# Designing a minibinder against a bacterial DUF35 protein

The target was a bacterial protein containing a DUF35 domain. Its binding site centred on a β-strand, with neighbouring strands, loops and helices completing the surface. The binder was a 73-residue miniprotein.

Target sequence: MDRHPHPESREAVSREETTLRVPFLLDVEYRYAVGQYGRRFFTELRDHARLMGVRCPECERVYVPPRPVCGICYHELHEWVEVGPEGTIVGWTVVRIPFIDPMTGEQRPVPYGFAIIRLDGAATSLYHFLDETDERKIRVGQRVRAVFREKREGSLRDILHFRLLEE

Starting binder: EKLSAEEVLDYIKKQLGEEENPEFIDFLRYPLENPPFDSKKGKMYSQANENLRLKIIFNAEEGEIEINIRRIQ

In silico complex, binder last:
Amino acid sequence: MDRHPHPESREAVSREETTLRVPFLLDVEYRYAVGQYGRRFFTELRDHARLMGVRCPECERVYVPPRPVCGICYHELHEWVEVGPEGTIVGWTVVRIPFIDPMTGEQRPVPYGFAIIRLDGAATSLYHFLDETDERKIRVGQRVRAVFREKREGSLRDILHFRLLEE
Amino acid sequence: EKLSAEEVLDYIKKQLGEEENPEFIDFLRYPLENPPFDSKKGKMYSQANENLRLKIIFNAEEGEIEINIRRIQ
């Protein structure tokens, strides 16, 4: 992807970028919130290598990850449908952080790609790793397909990554 | 006092303005809250939508972050 200067920018004067330098916090706690909907989603992924969403009976939006209530119509959601396994990149990042574990001396491989994936048939998005790490080869709008692990444990790690598809 | 990941996300959100992508803001939360530890500066290259790219540089040793937002032609 090319970067091109343009005459108009959101910056005052001729600047094309905004820069901020701040300290940041590194400590976070992660958890699931979906309950029985999450349980079924991961069971379908583990047992059948398929991605499931729930459809609203009124607006027909399919939510992935599944949720119990439609965010538009407020109906309870009960109809499970398969989505993907192909999708489209809606946003992405490539992380280029050298990592050396000071306790072991091992270097975590970087860079890695991570994307917002709109699965075919879904009204919402799923976040996951890409098989591509070169930011020059990744674009919003690119088609992808989930690659599932053979041995699955019932977590998002059952998806190895999303593979960029050729056009 | 250091800024939290949420405060950094609020800054990015404000800078994106009308071209905000709420999914992308939530998406950035994970790497900002879970950066790999290292002894050097790190870089992230991102695309928030068809029009906007970000370069995010952080220094794990100093706990600092630099954010550059650029428009794509």

All structures and binding changes here came from a computer model's assessment of predicted interfaces, and none was measured.

At the start, the binder's strand 1 paired its backbone with target W92, V94 and R96. Helix 2 set binder F27 against a largely hydrophobic patch including target F114, I116 and Y127, and the loop between them reached target I97 and F99. Each design was compared with the template, the best sequence up to that point. Swaps always refer to the binder.

## The helices and the margins of the interface

Y11I+Q15L, in helix 1, was predicted to bind much more weakly. Neither original residue had lasting contact with the target, and the variant could not be placed reliably. The contacts did not explain the loss.

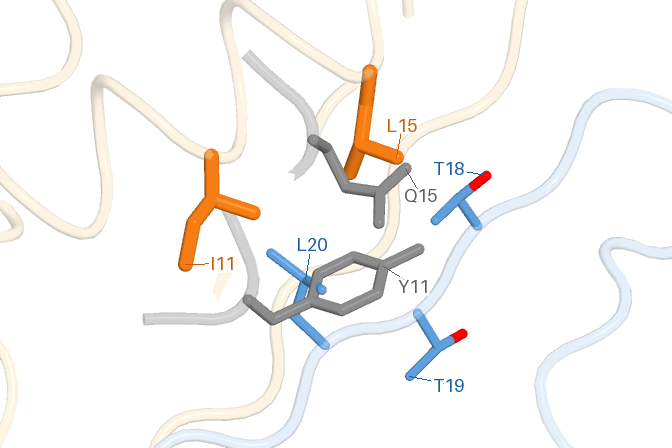
Y11I+Q15L with target T18, T19 and L20; in the close-ups, old side chains are gray, new ones orange and target residues blue. Dashes in these pictures mark polar contacts in a single prediction; a bond that most other predictions lack is treated as absent in the text.

E23I+R70Y was expected to hurt badly, and its binding mode was uncertain. Binder E23, in helix 2, had leaned on target I116, formed a salt bridge with R118 and hydrogen-bonded to S125. Isoleucine cannot make those polar bonds, a plausible cost, although the strand 3 swap away from the interface may have contributed.

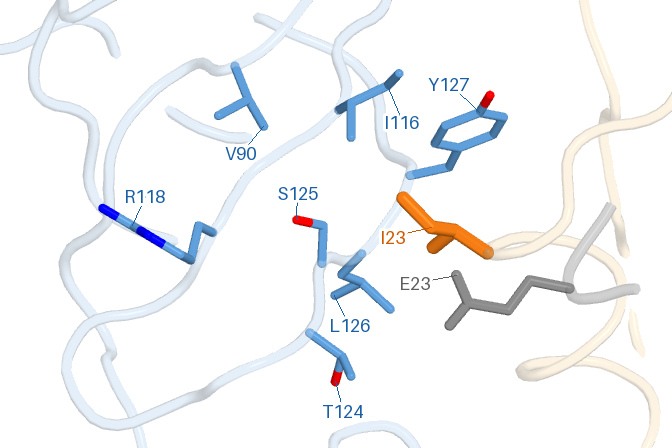
E23I with target I116, R118, S125 and Y127.

With R53K+R71L, the design was expected to be a weaker binder. Binder R53, in strand 2, had only grazed target W92, E135 and I138, while R71 in strand 3 had no regular partner. No dependable complex emerged, and such sparse contacts offered little explanation.

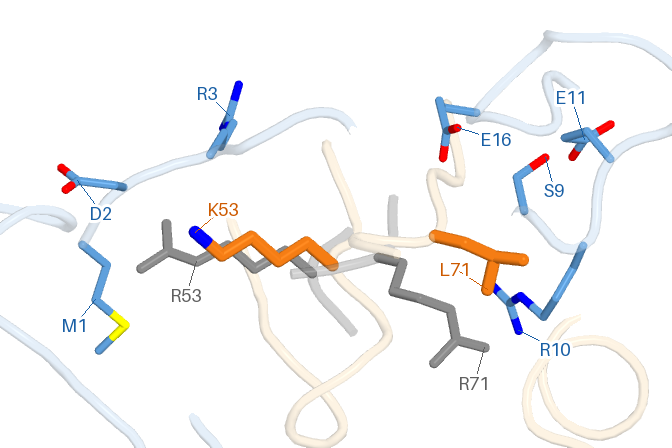
R53K+R71L overlaid on the template's pose, with target M1, D2, R3 and E11.

E33W+F37I was predicted to bind far more weakly, with no clear placement. Binder E33 had brushed target V28 from helix 2, and F37 in the loop had rested against target F99. Either the bulky tryptophan or the loss of that aromatic pairing could have been responsible.

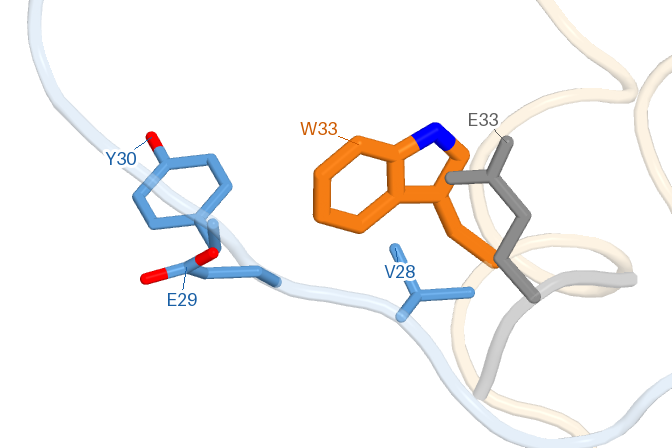
E33W overlaid on the template's pose, with target V28, E29 and Y30.

R53P alone was expected to hurt severely. It replaced an arginine at the fringe of the site and left the complex unresolved. Proline lacks a backbone NH and fits poorly within β-strands, so it may have disturbed the binder's own sheet.

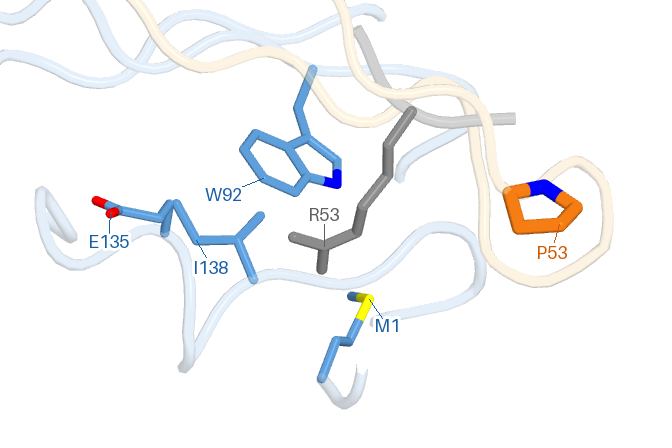
R53P overlaid on the template's pose, with target W92, E135 and I138.

Weaker binding was predicted for F24L+F37L. The binder's phenylalanines, in helix 2 and the loop, had touched target I116 and F99 respectively. Leucine is hydrophobic but lacks a broad, flat ring and perhaps filled these spaces less well, though the model gave no trustworthy arrangement to inspect.

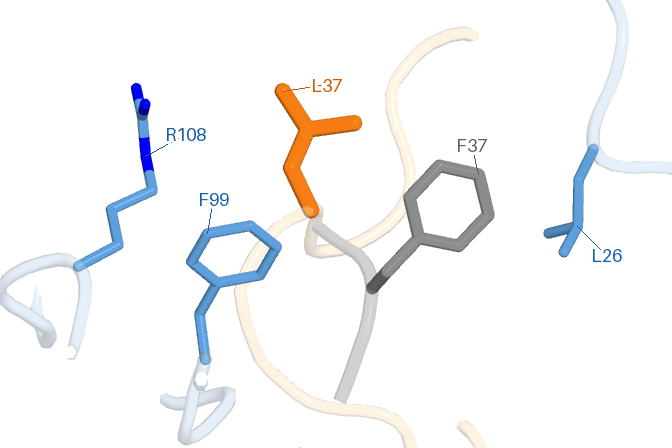
F37L overlaid on the template's pose, with target L26, F99 and R108.

## Strand 1 and the target's sheet

S46M was expected to be a weaker binder, and it could not be positioned with confidence. Binder S46 had nestled against target T93 and hydrogen-bonded to it. Methionine removes the hydroxyl and adds length, probably a poor match for this close polar contact.

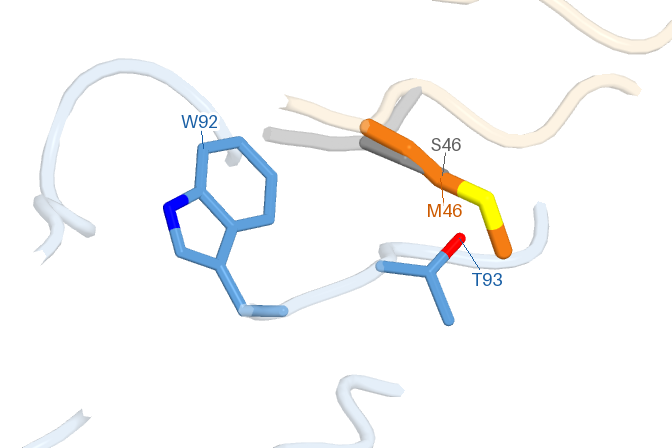
S46M overlaid on the template's pose, with target W92 and T93.

K43D was predicted to bind much more tightly. The lysine had paired its backbone with target R96, bringing two positive residues together. Aspartate kept that pairing, lay against the arginine and formed a salt bridge with it, so better charge matching was the likely benefit. The binder also resettled, bringing its P31 to target F99 and its S39 to target I97. This design became the template.

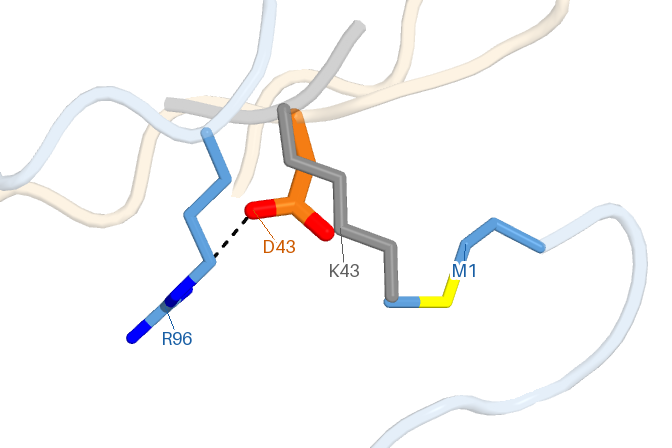
K43D with target R96 and M1.

M44A+R71K was expected to hurt greatly and yielded no convincing complex. Binder M44 had covered target T93, V95 and F99, a surface alanine is too short to span. Since binder R71 lay outside the interface, lost packing seemed the likelier cause, though the swaps were not separated.

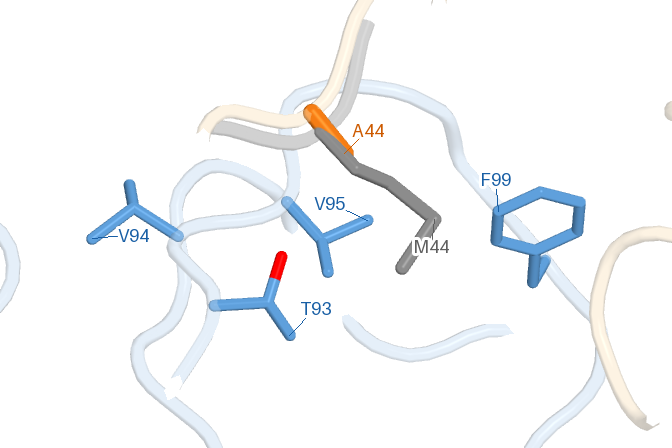
M44A with target T93, V94, V95 and F99.

A far weaker binder was also expected from E33Q+Q47Y, whose placement was uncertain. Binder E33 had no persistent partner, but Q47 had fitted against target W92 and V140, hydrogen-bonding to W92 and to the V140 backbone. A rigid tyrosine ring probably could not reproduce the glutamine amide's bonds.

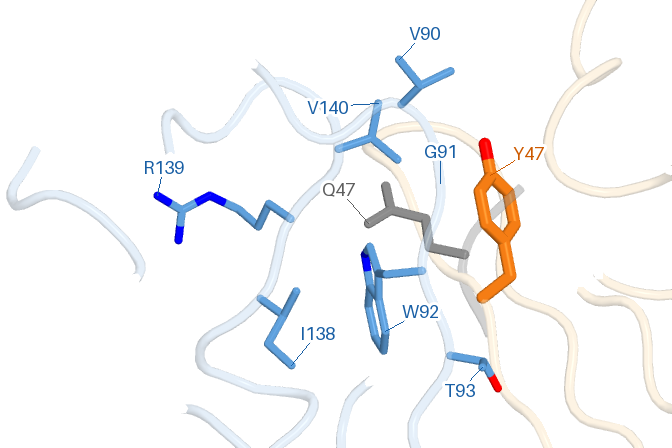
Q47Y overlaid on the template's pose, with target W92, I138 and V140.

## Helix 2, the loop and the adjoining strands

E23K+F58L was predicted to bind much more weakly. Lysine retained a backbone-mediated bond to target Y127 but lost the contact with I116, the bonds to S125 and the salt bridge to R118, whose charge it would tend to repel. In strand 2, leucine still reached target I97 but no longer F99. Both losses may have mattered as the binder moved.

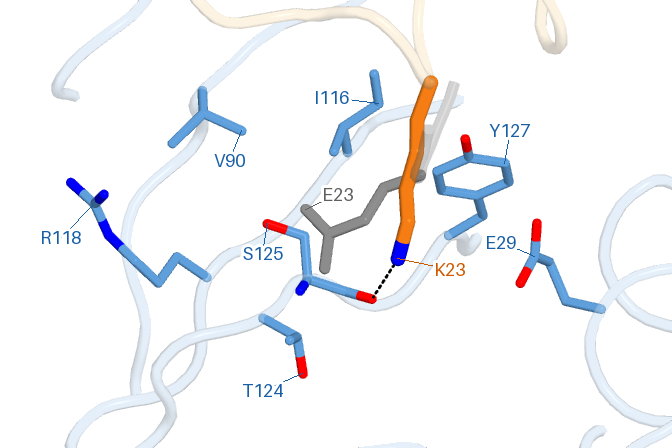
E23K with target I116, R118, S125 and Y127.

P35M+I69V was expected to help. The loop proline had made no sustained contact, whereas methionine reached the hydrophobic target I97. Position 69, in strand 3, stayed clear of the target. In the adjusted complex, binder L28 met target T93 and binder Y30 met F99 and F114, while binder E23 lost its salt bridge. Added hydrophobic contact plausibly explained the gain, though neither swap was tested alone. Both entered the template.

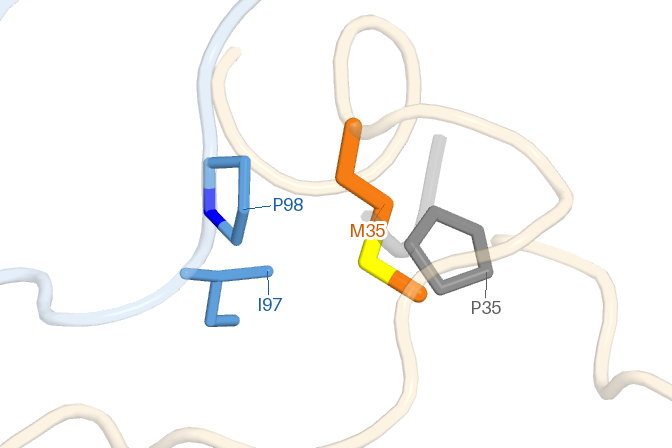
P35M with target I97 and P98, the earlier binder overlaid on the new pose.

P22E+Y45I was predicted to leave binding essentially unchanged. Position 22, in helix 2, remained out of contact. In strand 1, isoleucine preserved the backbone pairing with target V94 and the contact with E135, while trading W92 for R96. An aromatic ring therefore seemed dispensable here, but the template was retained.

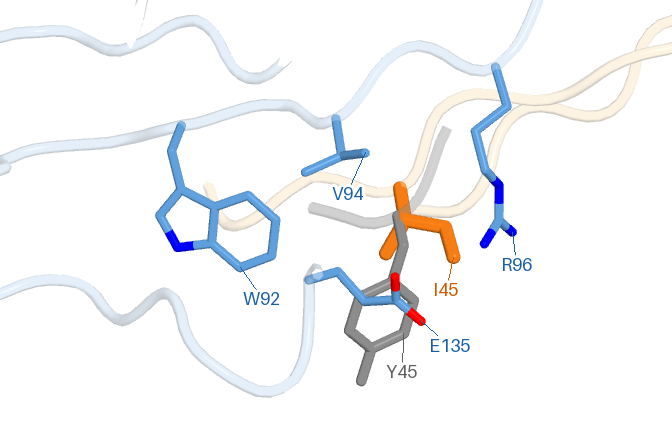
Y45I with target W92, V94, R96 and E135.

## Along the target strand from T93 to P98

S46M+E64L was expected to be a much weaker binder. Methionine still touched target T93 but lost the hydrogen bond, and position 64 in strand 3 had no partner before or after. As the binder shifted, its Y30 and P31 left target F114, suggesting that the cost extended to helix 2.

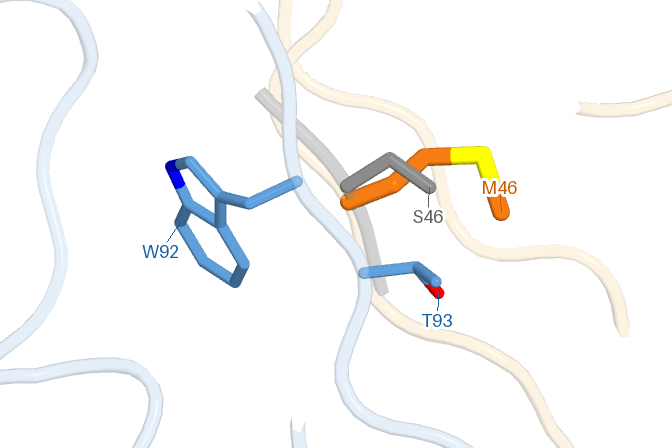
S46M with target W92 and T93, the earlier binder overlaid on the new pose.

For S46M+E50P, the prediction was again far weaker binding, this time without a reliable structure. Besides removing the hydroxyl that bonded to target T93, the design put proline at a loop position that had skimmed target V140. Restricting that loop may have compounded the damage.

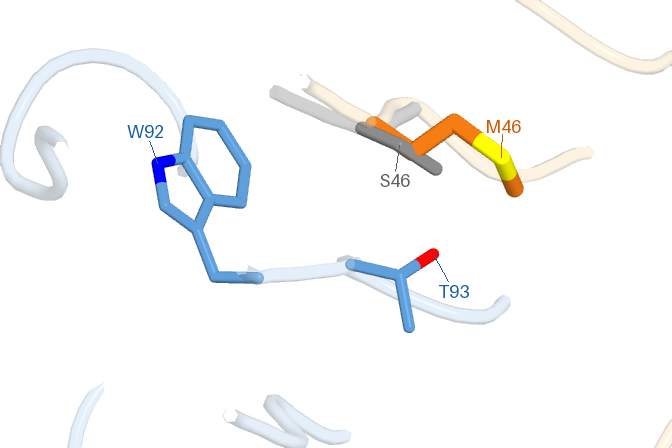
S46M overlaid on the template's pose, with target W92 and T93.

D38S was expected to hurt. The loop aspartate had no stable target contact, and serine only brushed target I97 and P98. The binder moved, with its L28 leaving target T93 and its Y30 and P31 leaving F114, despite gains elsewhere. Aspartate may have helped shape the loop, but its contacts did not establish a cause.

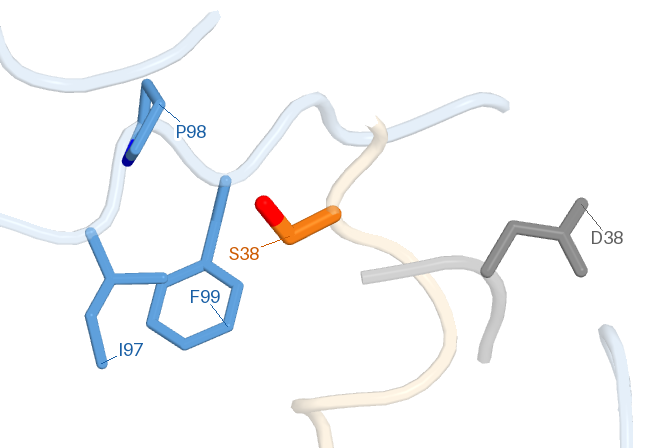
D38S with target I97, P98 and F99, the earlier binder overlaid on the new pose.

Although chemically conservative, E23Q+S46T was predicted to bind far more weakly. Glutamine stayed against target I116 and gained Y127, but lost the hydrogen bond to S125. Threonine kept serine's bond to target T93, while binder L28 lost contact with that residue. The missing charge or the extra methyl group could have been responsible.

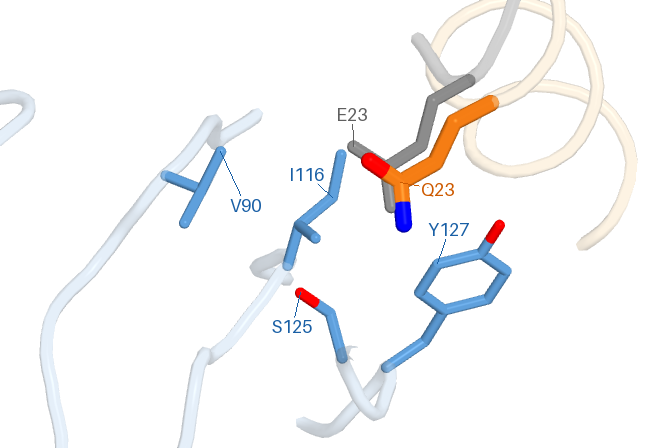
E23Q with target I116, S125 and Y127.

D43E+I72D was expected to be a stronger binder. Glutamate kept the backbone pairing with target R96 but lost the salt bridge and side-chain packing, and position 72, near the chain's end, stayed off the target. The binder resettled so that its Y30 left target F99 and met target D27, R31 and Y127. That rearrangement may explain the gain, which could not be assigned to either swap. Both were kept.

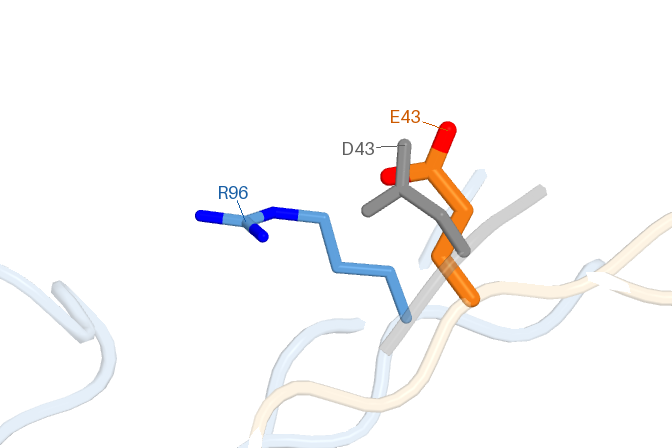
D43E with target R96.

## What this target wants from a binder

The best design carried P35M, K43E, I69V and I72D, and was predicted to bind much more tightly than the starting binder, with a confidently modelled interface.

Final binder: EKLSAEEVLDYIKKQLGEEENPEFIDFLRYPLENMPFDSKKGEMYSQANENLRLKIIFNAEEGEIEINVRRDQ

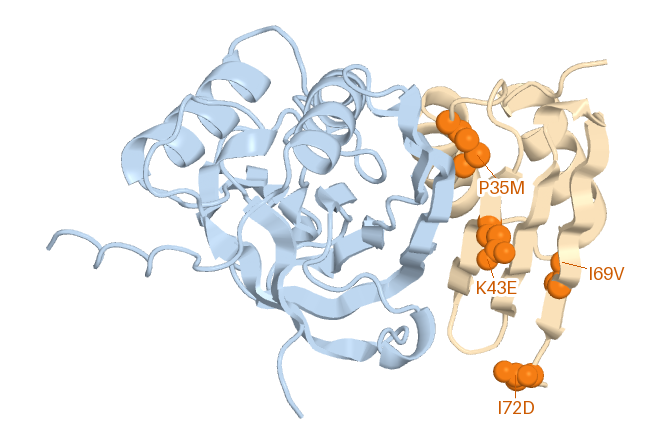
The final complex, with the target pale blue, the binder pale orange and side chains that differ from the start shown as orange spheres.

The predictions favored a binder strand paired with target W92, V94 and R96. Along it, they preferred an acidic residue at 43, even without a persistent salt bridge, and a small hydroxyl-bearing serine at 46 beside target T93. Binder M44 supplied hydrophobic reach toward target V95, and Q47 supplied hydrogen bonds to target W92 and V140. Position 45 appeared to accept either tyrosine or isoleucine.

In helix 2, the aromatic F27 and Y30 covered the patch around target F114 and Y127, though neither was varied, and binder D26 formed a salt bridge with target R31. The predictions also favored keeping binder E23, although every replacement came with a second swap. In the loop, they favored D38 and a design with methionine at 35, against target I97.

The modelled results argued most directly against lysine at 43, methionine at 46, proline at 53 and serine at 38. Paired swaps also cautioned against shrinking the binder's hydrophobic side chains at 24, 37, 44 and 58, and against assuming that positions away from the interface were free to change.